# Designing a minibinder for a GTA-gp10 family protein

The target is a GTA-gp10 family protein from Alphaproteobacteria.

Target sequence: MARQISGEVSLKVGRQVRRLRLEIGGILDLEDHFDMGLVPLLTTRLPECRLGDLAALLVAMTGGAPADEGARRTAAADIHEAGIATAAKAIARCLELTFSGSECSPVVEESVGKKPVRGRRAPSHPT

Starting binder sequence: SSEFVRAFRRALARLSRRDMREVIRELDASENSTEEFIRRLRRLARRSAPRSGRSARAIRRMVELLEEQGRSFESIPLMVYTHAALA

Predicted starting complex, target first:
Amino acid sequence: MARQISGEVSLKVGRQVRRLRLEIGGILDLEDHFDMGLVPLLTTRLPECRLGDLAALLVAMTGGAPADEGARRTAAADIHEAGIATAAKAIARCLELTFSGSECSPVVEESVGKKPVRGRRAPSHPT
Amino acid sequence: SSEFVRAFRRALARLSRRDMREVIRELDASENSTEEFIRRLRRLARRSAPRSGRSARAIRRMVELLEEQGRSFESIPLMVYTHAALA
């Protein structure tokens, strides 16, 4: 069960597991750090797969401030330990889950489960 | 390179919804191997051709781009999943 309705993804780093989730505050912090809007970040810059860029994303996804150089250095070490391909996939999946139901608005009250995965109308949790 | 990314994303945009889901499924199954992903895409293009010639051609174009520009696996999920997220 790799995907979760809550927009959370797990990344295994050695024996530890990091929970990845990107909230609106993290999105704003990333736009500030990169000095660019989210769409060009995701479509033009991120595919270059720079370790520093991935580290900034991982920091934001784990509740830290991407502007914090120390946090980015720790995140880069985690990415190296997990394997760059593994970490890039987890980061990409987290982005896909974050934006799959809403592109420019908070994912709060809209159709969070836009395709009803039925069986349960679980109350939407804020992301 | 930005030319590669742009061309690859253009090919993704021509996929049917079904084949977009299939591409994601094949990416997840490729075990972080570009070579395995390419093999899976070739098979998918064959399966897709009776349903959609446009989609099958797009998948074959993705294969050509991956073979021409090298095989950095880590950039592939960044392109595929962000396209899915923003589409």

All structures and binding outcomes here are computed predictions, with no affinity measurements behind them.

## 1. Positions 28, 78 and 86

What happens when the binder takes Asp28 to Phe, Leu78 to Ile and Leu86 to Ile?

This mutant is predicted to diminish binding. In helix 5, Leu78 rests against the target's Leu46, Cys49, Leu54 and Ala92. Ile gains target Pro47 but loses Leu54 and Ala92, while Ile86 only grazes target Leu42, which Leu86 packed against. Branching nearer the backbone may shorten their reach. Position 28, in helix 2, skims target Lys89 either way.

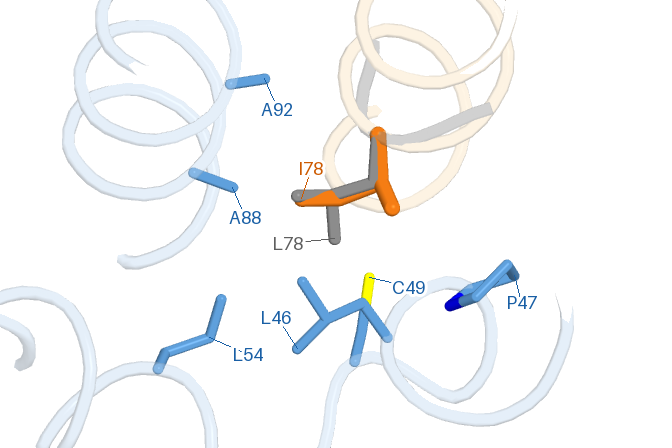
Leu78 to Ile near target Leu46, Pro47, Cys49 and Leu54, with the old side chain gray, the new one orange and target residues blue. These views use one predicted model apiece and draw its polar contacts as dashes; some don't hold up in repeat predictions, and the text doesn't count them.

## 2. Positions 9 and 81

How does the binder fare with Arg9 to Gln and Tyr81 to Pro?

The pair is predicted to be severely damaging, leaving no reliable model of the complex. Arg9, in helix 1, had touched target Thr43, and Tyr81 had lain across target Ala92, Arg93 and Glu96. Proline removes that broad ring and probably disrupts helix 5, though the two mutations cannot be separated.

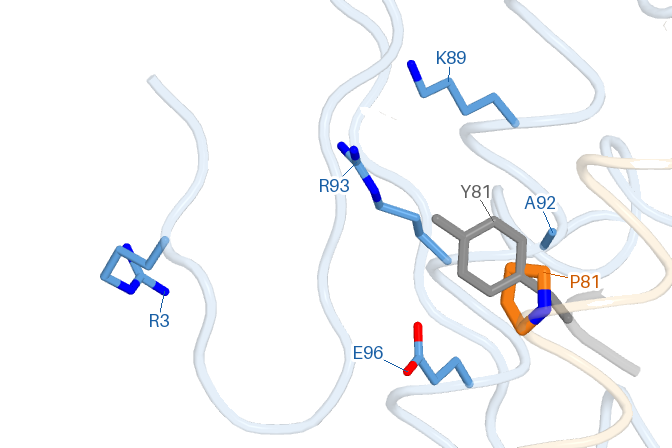
Tyr81 to Pro beside target Ala92, Arg93 and Glu96.

## 3. Positions 84 and 85

What follows from Ala84 to Arg and Ala85 to Ser in the binder's helix 5?

Binding is predicted to diminish. Arg84 forms a salt bridge with target Glu96, while position 85 trades its contact with Glu96 for target Phe99. The binder's Leu78 also slips from target Cys49 to Pro47. The salt bridge may not repay that slip, or the cost of a polar hydroxyl against an aromatic ring.

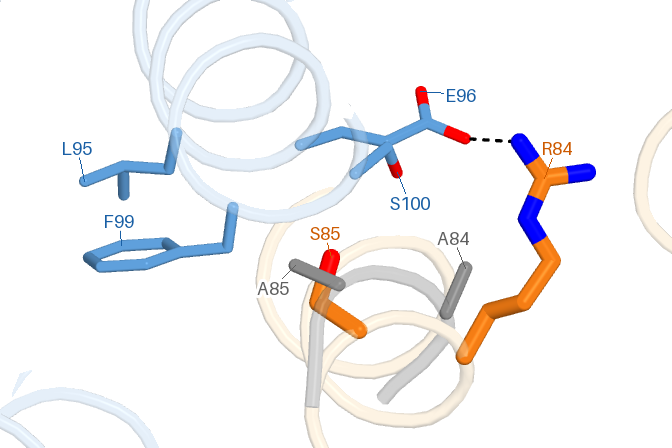
Ala84 to Arg and Ala85 to Ser near target Glu96 and Phe99.

## 4. Positions 74, 77 and 81

How do Glu74 to Thr, Pro77 to His and Tyr81 to Leu affect the binder?

Together they are predicted to diminish binding sharply. Thr74 keeps target Cys49 but loses Ile84, and Leu81 keeps target Ala92 but loses Arg93 and Glu96. His77 meets target Lys89 as proline did. Although binder Ser75 gains a hydrogen bond, the binder's loop residue Asn32 lets go of target Ala85 and Thr86. The shorter side chains at 74 and 81 seem to cover too little surface.

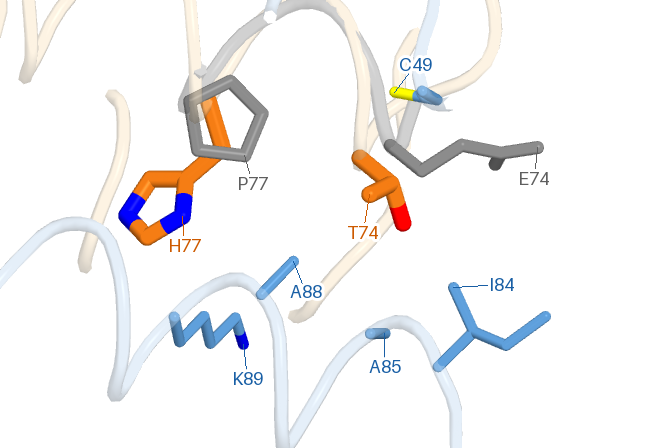
Glu74 to Thr and Pro77 to His near target Cys49, Ile84 and Lys89, with the old binder laid onto the new pose.

## 5. Positions 74 and 78

What is the effect of Glu74 to Asn with Leu78 to Phe?

This combination is predicted to be damaging. Phe78 keeps leucine's partners and adds the target's Ala88, Ile91 and Leu95. Asn74 leaves target Cys49 and Ile84 to hydrogen-bond with the backbone of target Ala85. The binder shifts, however, and its Met79 loses target Pro47. Extra hydrophobic contact may count for little if it displaces the rest of the helix.

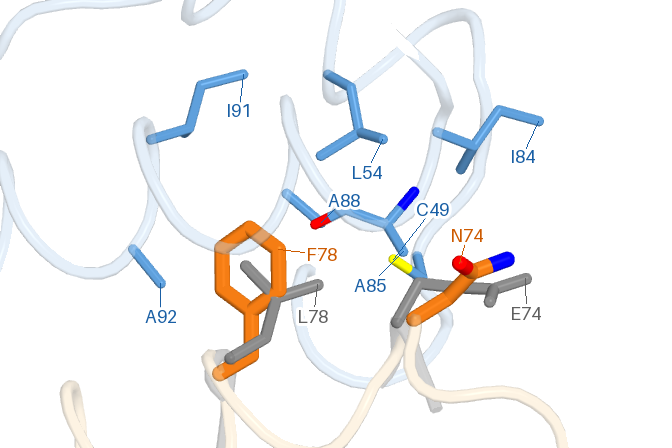
Leu78 to Phe and Glu74 to Asn near target Cys49, Leu54, Ala85 and Ile91.

## 6. Positions 28, 78 and 82

What comes of combining Asp28 to His, Leu78 to Phe and Thr82 to Asp?

The mutant is predicted to be highly damaging, and its placement on the target becomes uncertain. Phe78 still allowed a defined complex in mutant 5, which casts suspicion on its companions. Asp28 only skimmed target Lys89, but Thr82 sat against target Leu42, where burying a charged aspartate would probably be costly.

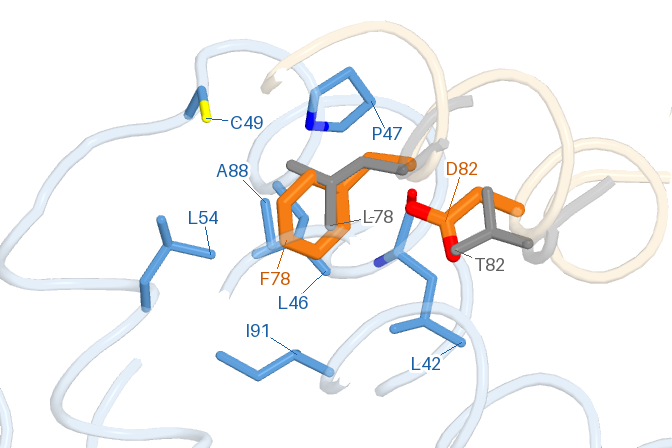
Leu78 to Phe and Thr82 to Asp near target Leu42, Leu46 and Leu54, with the mutant laid onto the earlier design's pose.

## 7. Positions 24 and 85

How does the binder respond to Ile24 to Gln and Ala85 to Met?

These mutations are predicted to diminish binding. Gln24, in helix 2, brushes target Glu96, where isoleucine had no lasting contact. Met85 extends beyond Glu96 to the target's Leu42, Leu95 and Phe99, but binder Leu86 loses Leu42. Methionine may simply be crowding out its neighbor.

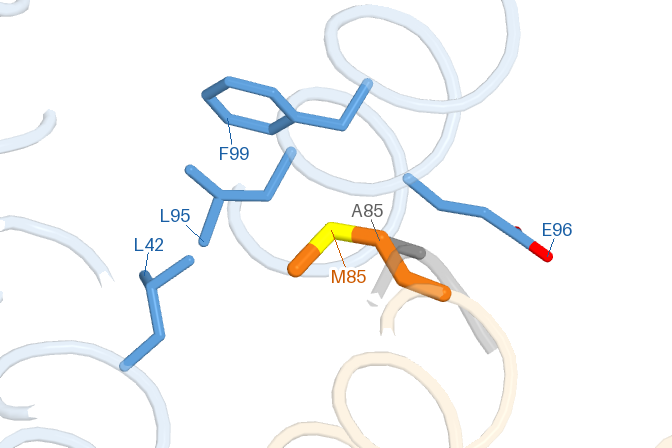
Ala85 to Met among target Leu42, Leu95, Glu96 and Phe99.

## 8. Positions 73, 81 and 85

What do Phe73 to Pro, Tyr81 to Gln and Ala85 to Arg do to the binder?

Predicted binding diminishes steeply, and no dependable pose emerges. Phe73 had only light target contact, but proline could disturb helix 5. Gln81 lacks the ring that covered target Ala92, Arg93 and Glu96, and Arg85 puts a long, charged side chain where a methyl group met Glu96. Any of these could contribute.

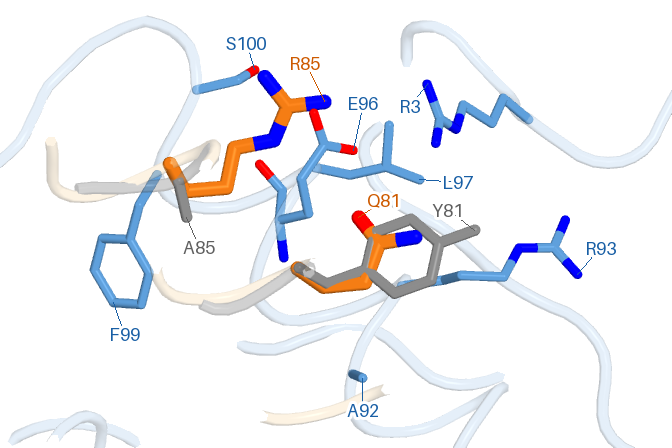
Tyr81 to Gln and Ala85 to Arg near target Arg93, Glu96 and Phe99, with the mutant laid onto the earlier design's pose.

## 9. Positions 32, 74 and 81

What results from Asn32 to Asp, Glu74 to Asn and Tyr81 to Arg?

The set is predicted to be damaging. Asp32 exchanges a hydrogen bond to target Thr86 for a salt bridge with target Lys89. Arg81 pairs with target Glu96 but also approaches the like-charged Arg93. As in mutant 5, Asn74 bonds to the backbone of target Ala85 and the binder shifts, here pulling its Leu78 off target Cys49 and Leu54. Repulsion and lost packing plausibly outweigh the salt bridges.

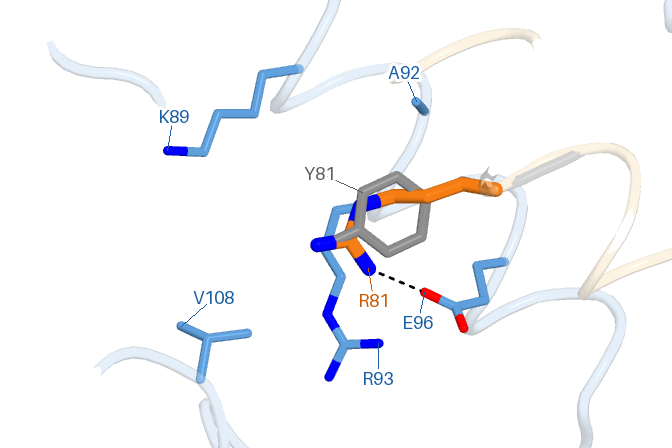
Tyr81 to Arg near target Ala92, Arg93 and Glu96, with the old binder laid onto the new pose.

## 10. Positions 52 and 75

What happens with Ser52 to Asp and Ser75 to Gln?

This mutant is predicted to boost binding and becomes the best design so far. Ser75, in helix 5, hardly reached target Pro47 and Cys49, whereas the longer glutamine hydrogen-bonds to the backbone of Pro47. That bond may explain the gain, even as binder Leu78 loses target Ala92 and binder Met79 loosens from Pro47. Loop position 52 makes no steady target contact, but an indirect contribution remains possible.

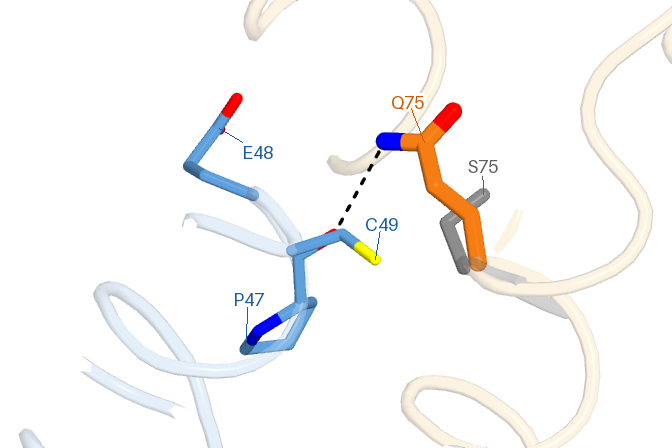
Ser75 to Gln beside target Pro47, Glu48 and Cys49.

## 11. Positions 27 and 79

How does the best design so far fare with Leu27 to Ile and Met79 to Ile?

The pair is predicted to be advantageous, and both mutations are carried forward. In helix 2, position 27 gives up a backbone hydrogen bond to target Lys89 and now just skims it. Position 79 grazes target Pro47 before and after. These contacts do not explain the improvement.

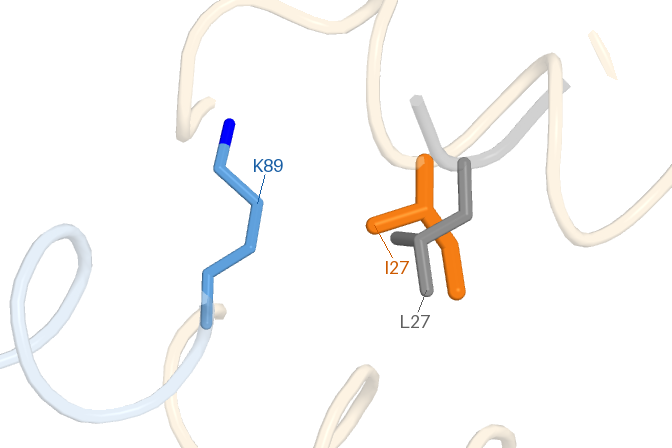
Leu27 to Ile beside target Lys89.

## 12. Positions 5 and 73

What follows when the binder takes Val5 to Thr and Phe73 to Tyr?

Binding is predicted to diminish relative to the best design so far. Thr5, in helix 1, rests on target Pro47 as valine did. Tyr73 keeps a faint contact with target Ala85 and also brushes Lys89. Both mutations make a nonpolar side chain more polar, but the contacts reveal no clear cause.

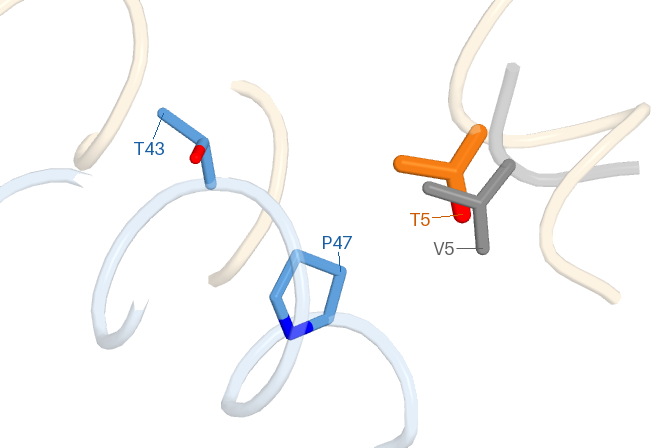
Val5 to Thr near target Thr43 and Pro47.

## 13. Positions 73 and 85

How do Phe73 to Gln and Ala85 to Leu affect the binder?

They are predicted to be very damaging, with no trustworthy binding arrangement remaining. Binder Ala85 had fitted against target Glu96 and Phe99, and leucine may be too bulky there. Phe73 scarcely met the target, but losing its ring could affect the binder's own packing.

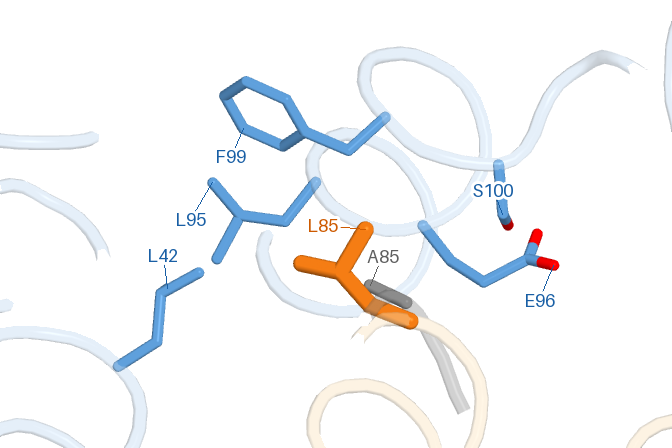
Ala85 to Leu near target Leu95, Glu96 and Phe99.

## 14. Positions 75 and 86

What is the effect of Gln75 to Tyr with Leu86 to Arg?

This mutant is predicted to diminish binding greatly. Tyr75 moves the hydrogen bond from the backbone of target Pro47 to that of Glu48, and lies against Glu48 and Cys49. Arg86 abandons the target's Val39 and Leu42 for Thr43, while binder Leu78 loses target Leu46. The loss of hydrophobic packing is a likely cause.

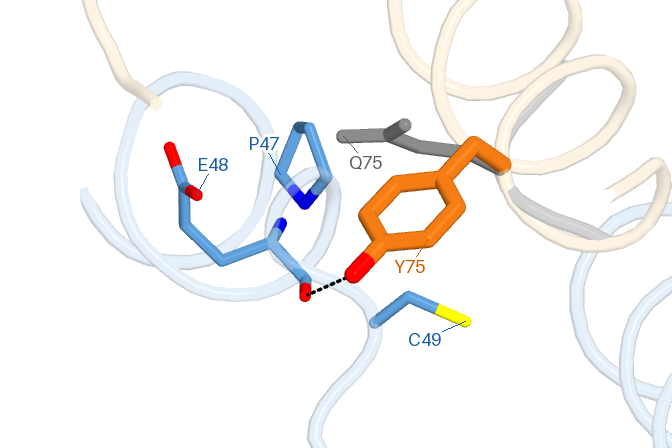
Gln75 to Tyr beside target Pro47, Glu48 and Cys49.

## 15. Positions 24, 34 and 77

What comes of Ile24 to Leu, Thr34 to Val and Pro77 to Val?

The trio is predicted to boost binding, making this the best design so far. Positions 24 and 34, in helices 2 and 3, have no persistent target contact. Val77 meets target Lys89 as proline did, and that lysine now also packs against binder Phe73 and hydrogen-bonds to the backbone of binder Asp28. Removing proline may let helix 5 settle better, though no mutation can be credited alone.

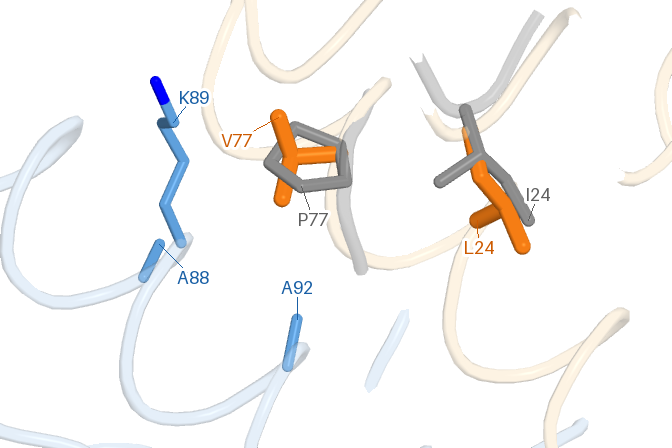
Pro77 to Val and Ile24 to Leu, shown with target Ala88, Lys89 and Ala92.

## 16. Positions 5 and 82

How does the binder respond to Val5 to Thr and Thr82 to Ala?

The mutations are predicted to be tolerated, with about the same binding, and are not kept. Thr5 stays on target Pro47. Ala82 still touches target Leu42 but loses threonine's hydrogen bond to its backbone, suggesting that this bond is dispensable. The result also hints that Tyr73 was the liability in mutant 12, although the companion mutation and parent design differ.

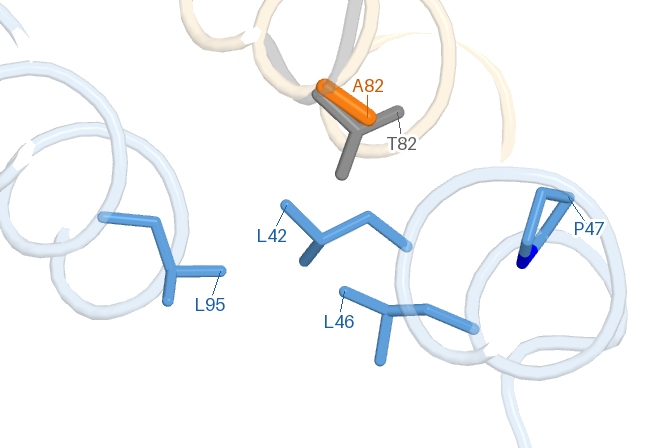
Thr82 to Ala near target Leu42, Leu46 and Leu95.

## 17. Positions 9, 28 and 85

What results from Arg9 to Phe, Asp28 to Pro and Ala85 to Tyr?

This set is predicted to be severely damaging and yields no credible pose. Arg9 had contacted target Thr43, and the backbone of Asp28 had bonded to target Lys89. Proline could distort helix 2, while tyrosine probably overfills the space beside target Glu96 and Phe99.

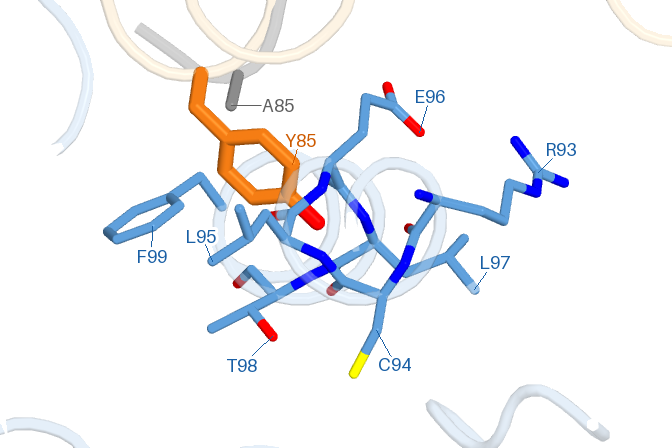
Ala85 to Tyr near target Leu95, Glu96 and Phe99, with the mutant laid onto the earlier design's pose.

## The final design

Mutant 15 is the best overall, with a confidently modelled interface and far better predicted binding than the starting design. It carries Ile24 to Leu, Leu27 to Ile, Thr34 to Val, Ser52 to Asp, Ser75 to Gln, Pro77 to Val and Met79 to Ile.

Final binder sequence: SSEFVRAFRRALARLSRRDMREVLREIDASENSVEEFIRRLRRLARRSAPRDGRSARAIRRMVELLEEQGRSFEQIVLIVYTHAALA

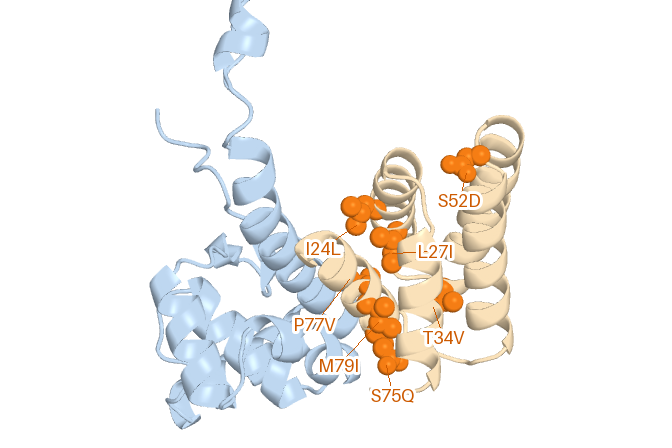
The whole final complex, with the target pale blue, the binder pale orange and side chains that differ from the start as orange spheres.

## What this target wants from a binder

The predictions favor an interface carried by helix 5, though mutations always came in groups, so individual preferences are inferences. Its hydrophobic anchors are Leu78, against target Leu46, Cys49 and Leu54, and Leu86, against target Val39 and Leu42. Tyr81 supplies a broad ring across target Ala92, Arg93 and Glu96. Small side chains suit the positions between them: Thr or Ala at 82, and Ala at 85.

Around this core, the models favor Glu74 against target Cys49 and Ile84, Gln75 bonding to the backbone of target Pro47, and Phe73 and Val77 against target Lys89. Further support comes from the binder's Val5, Arg9, Asp28 and Asn32, which meet target Pro47, Thr43, Lys89 and Thr86, respectively.

The predictions argue against new prolines in the contacting helices, bulk at binder position 85, charge at 82 or 86, and replacing Leu78 or Tyr81. Added contacts or salt bridges are not favored when the existing packing is lost along the way.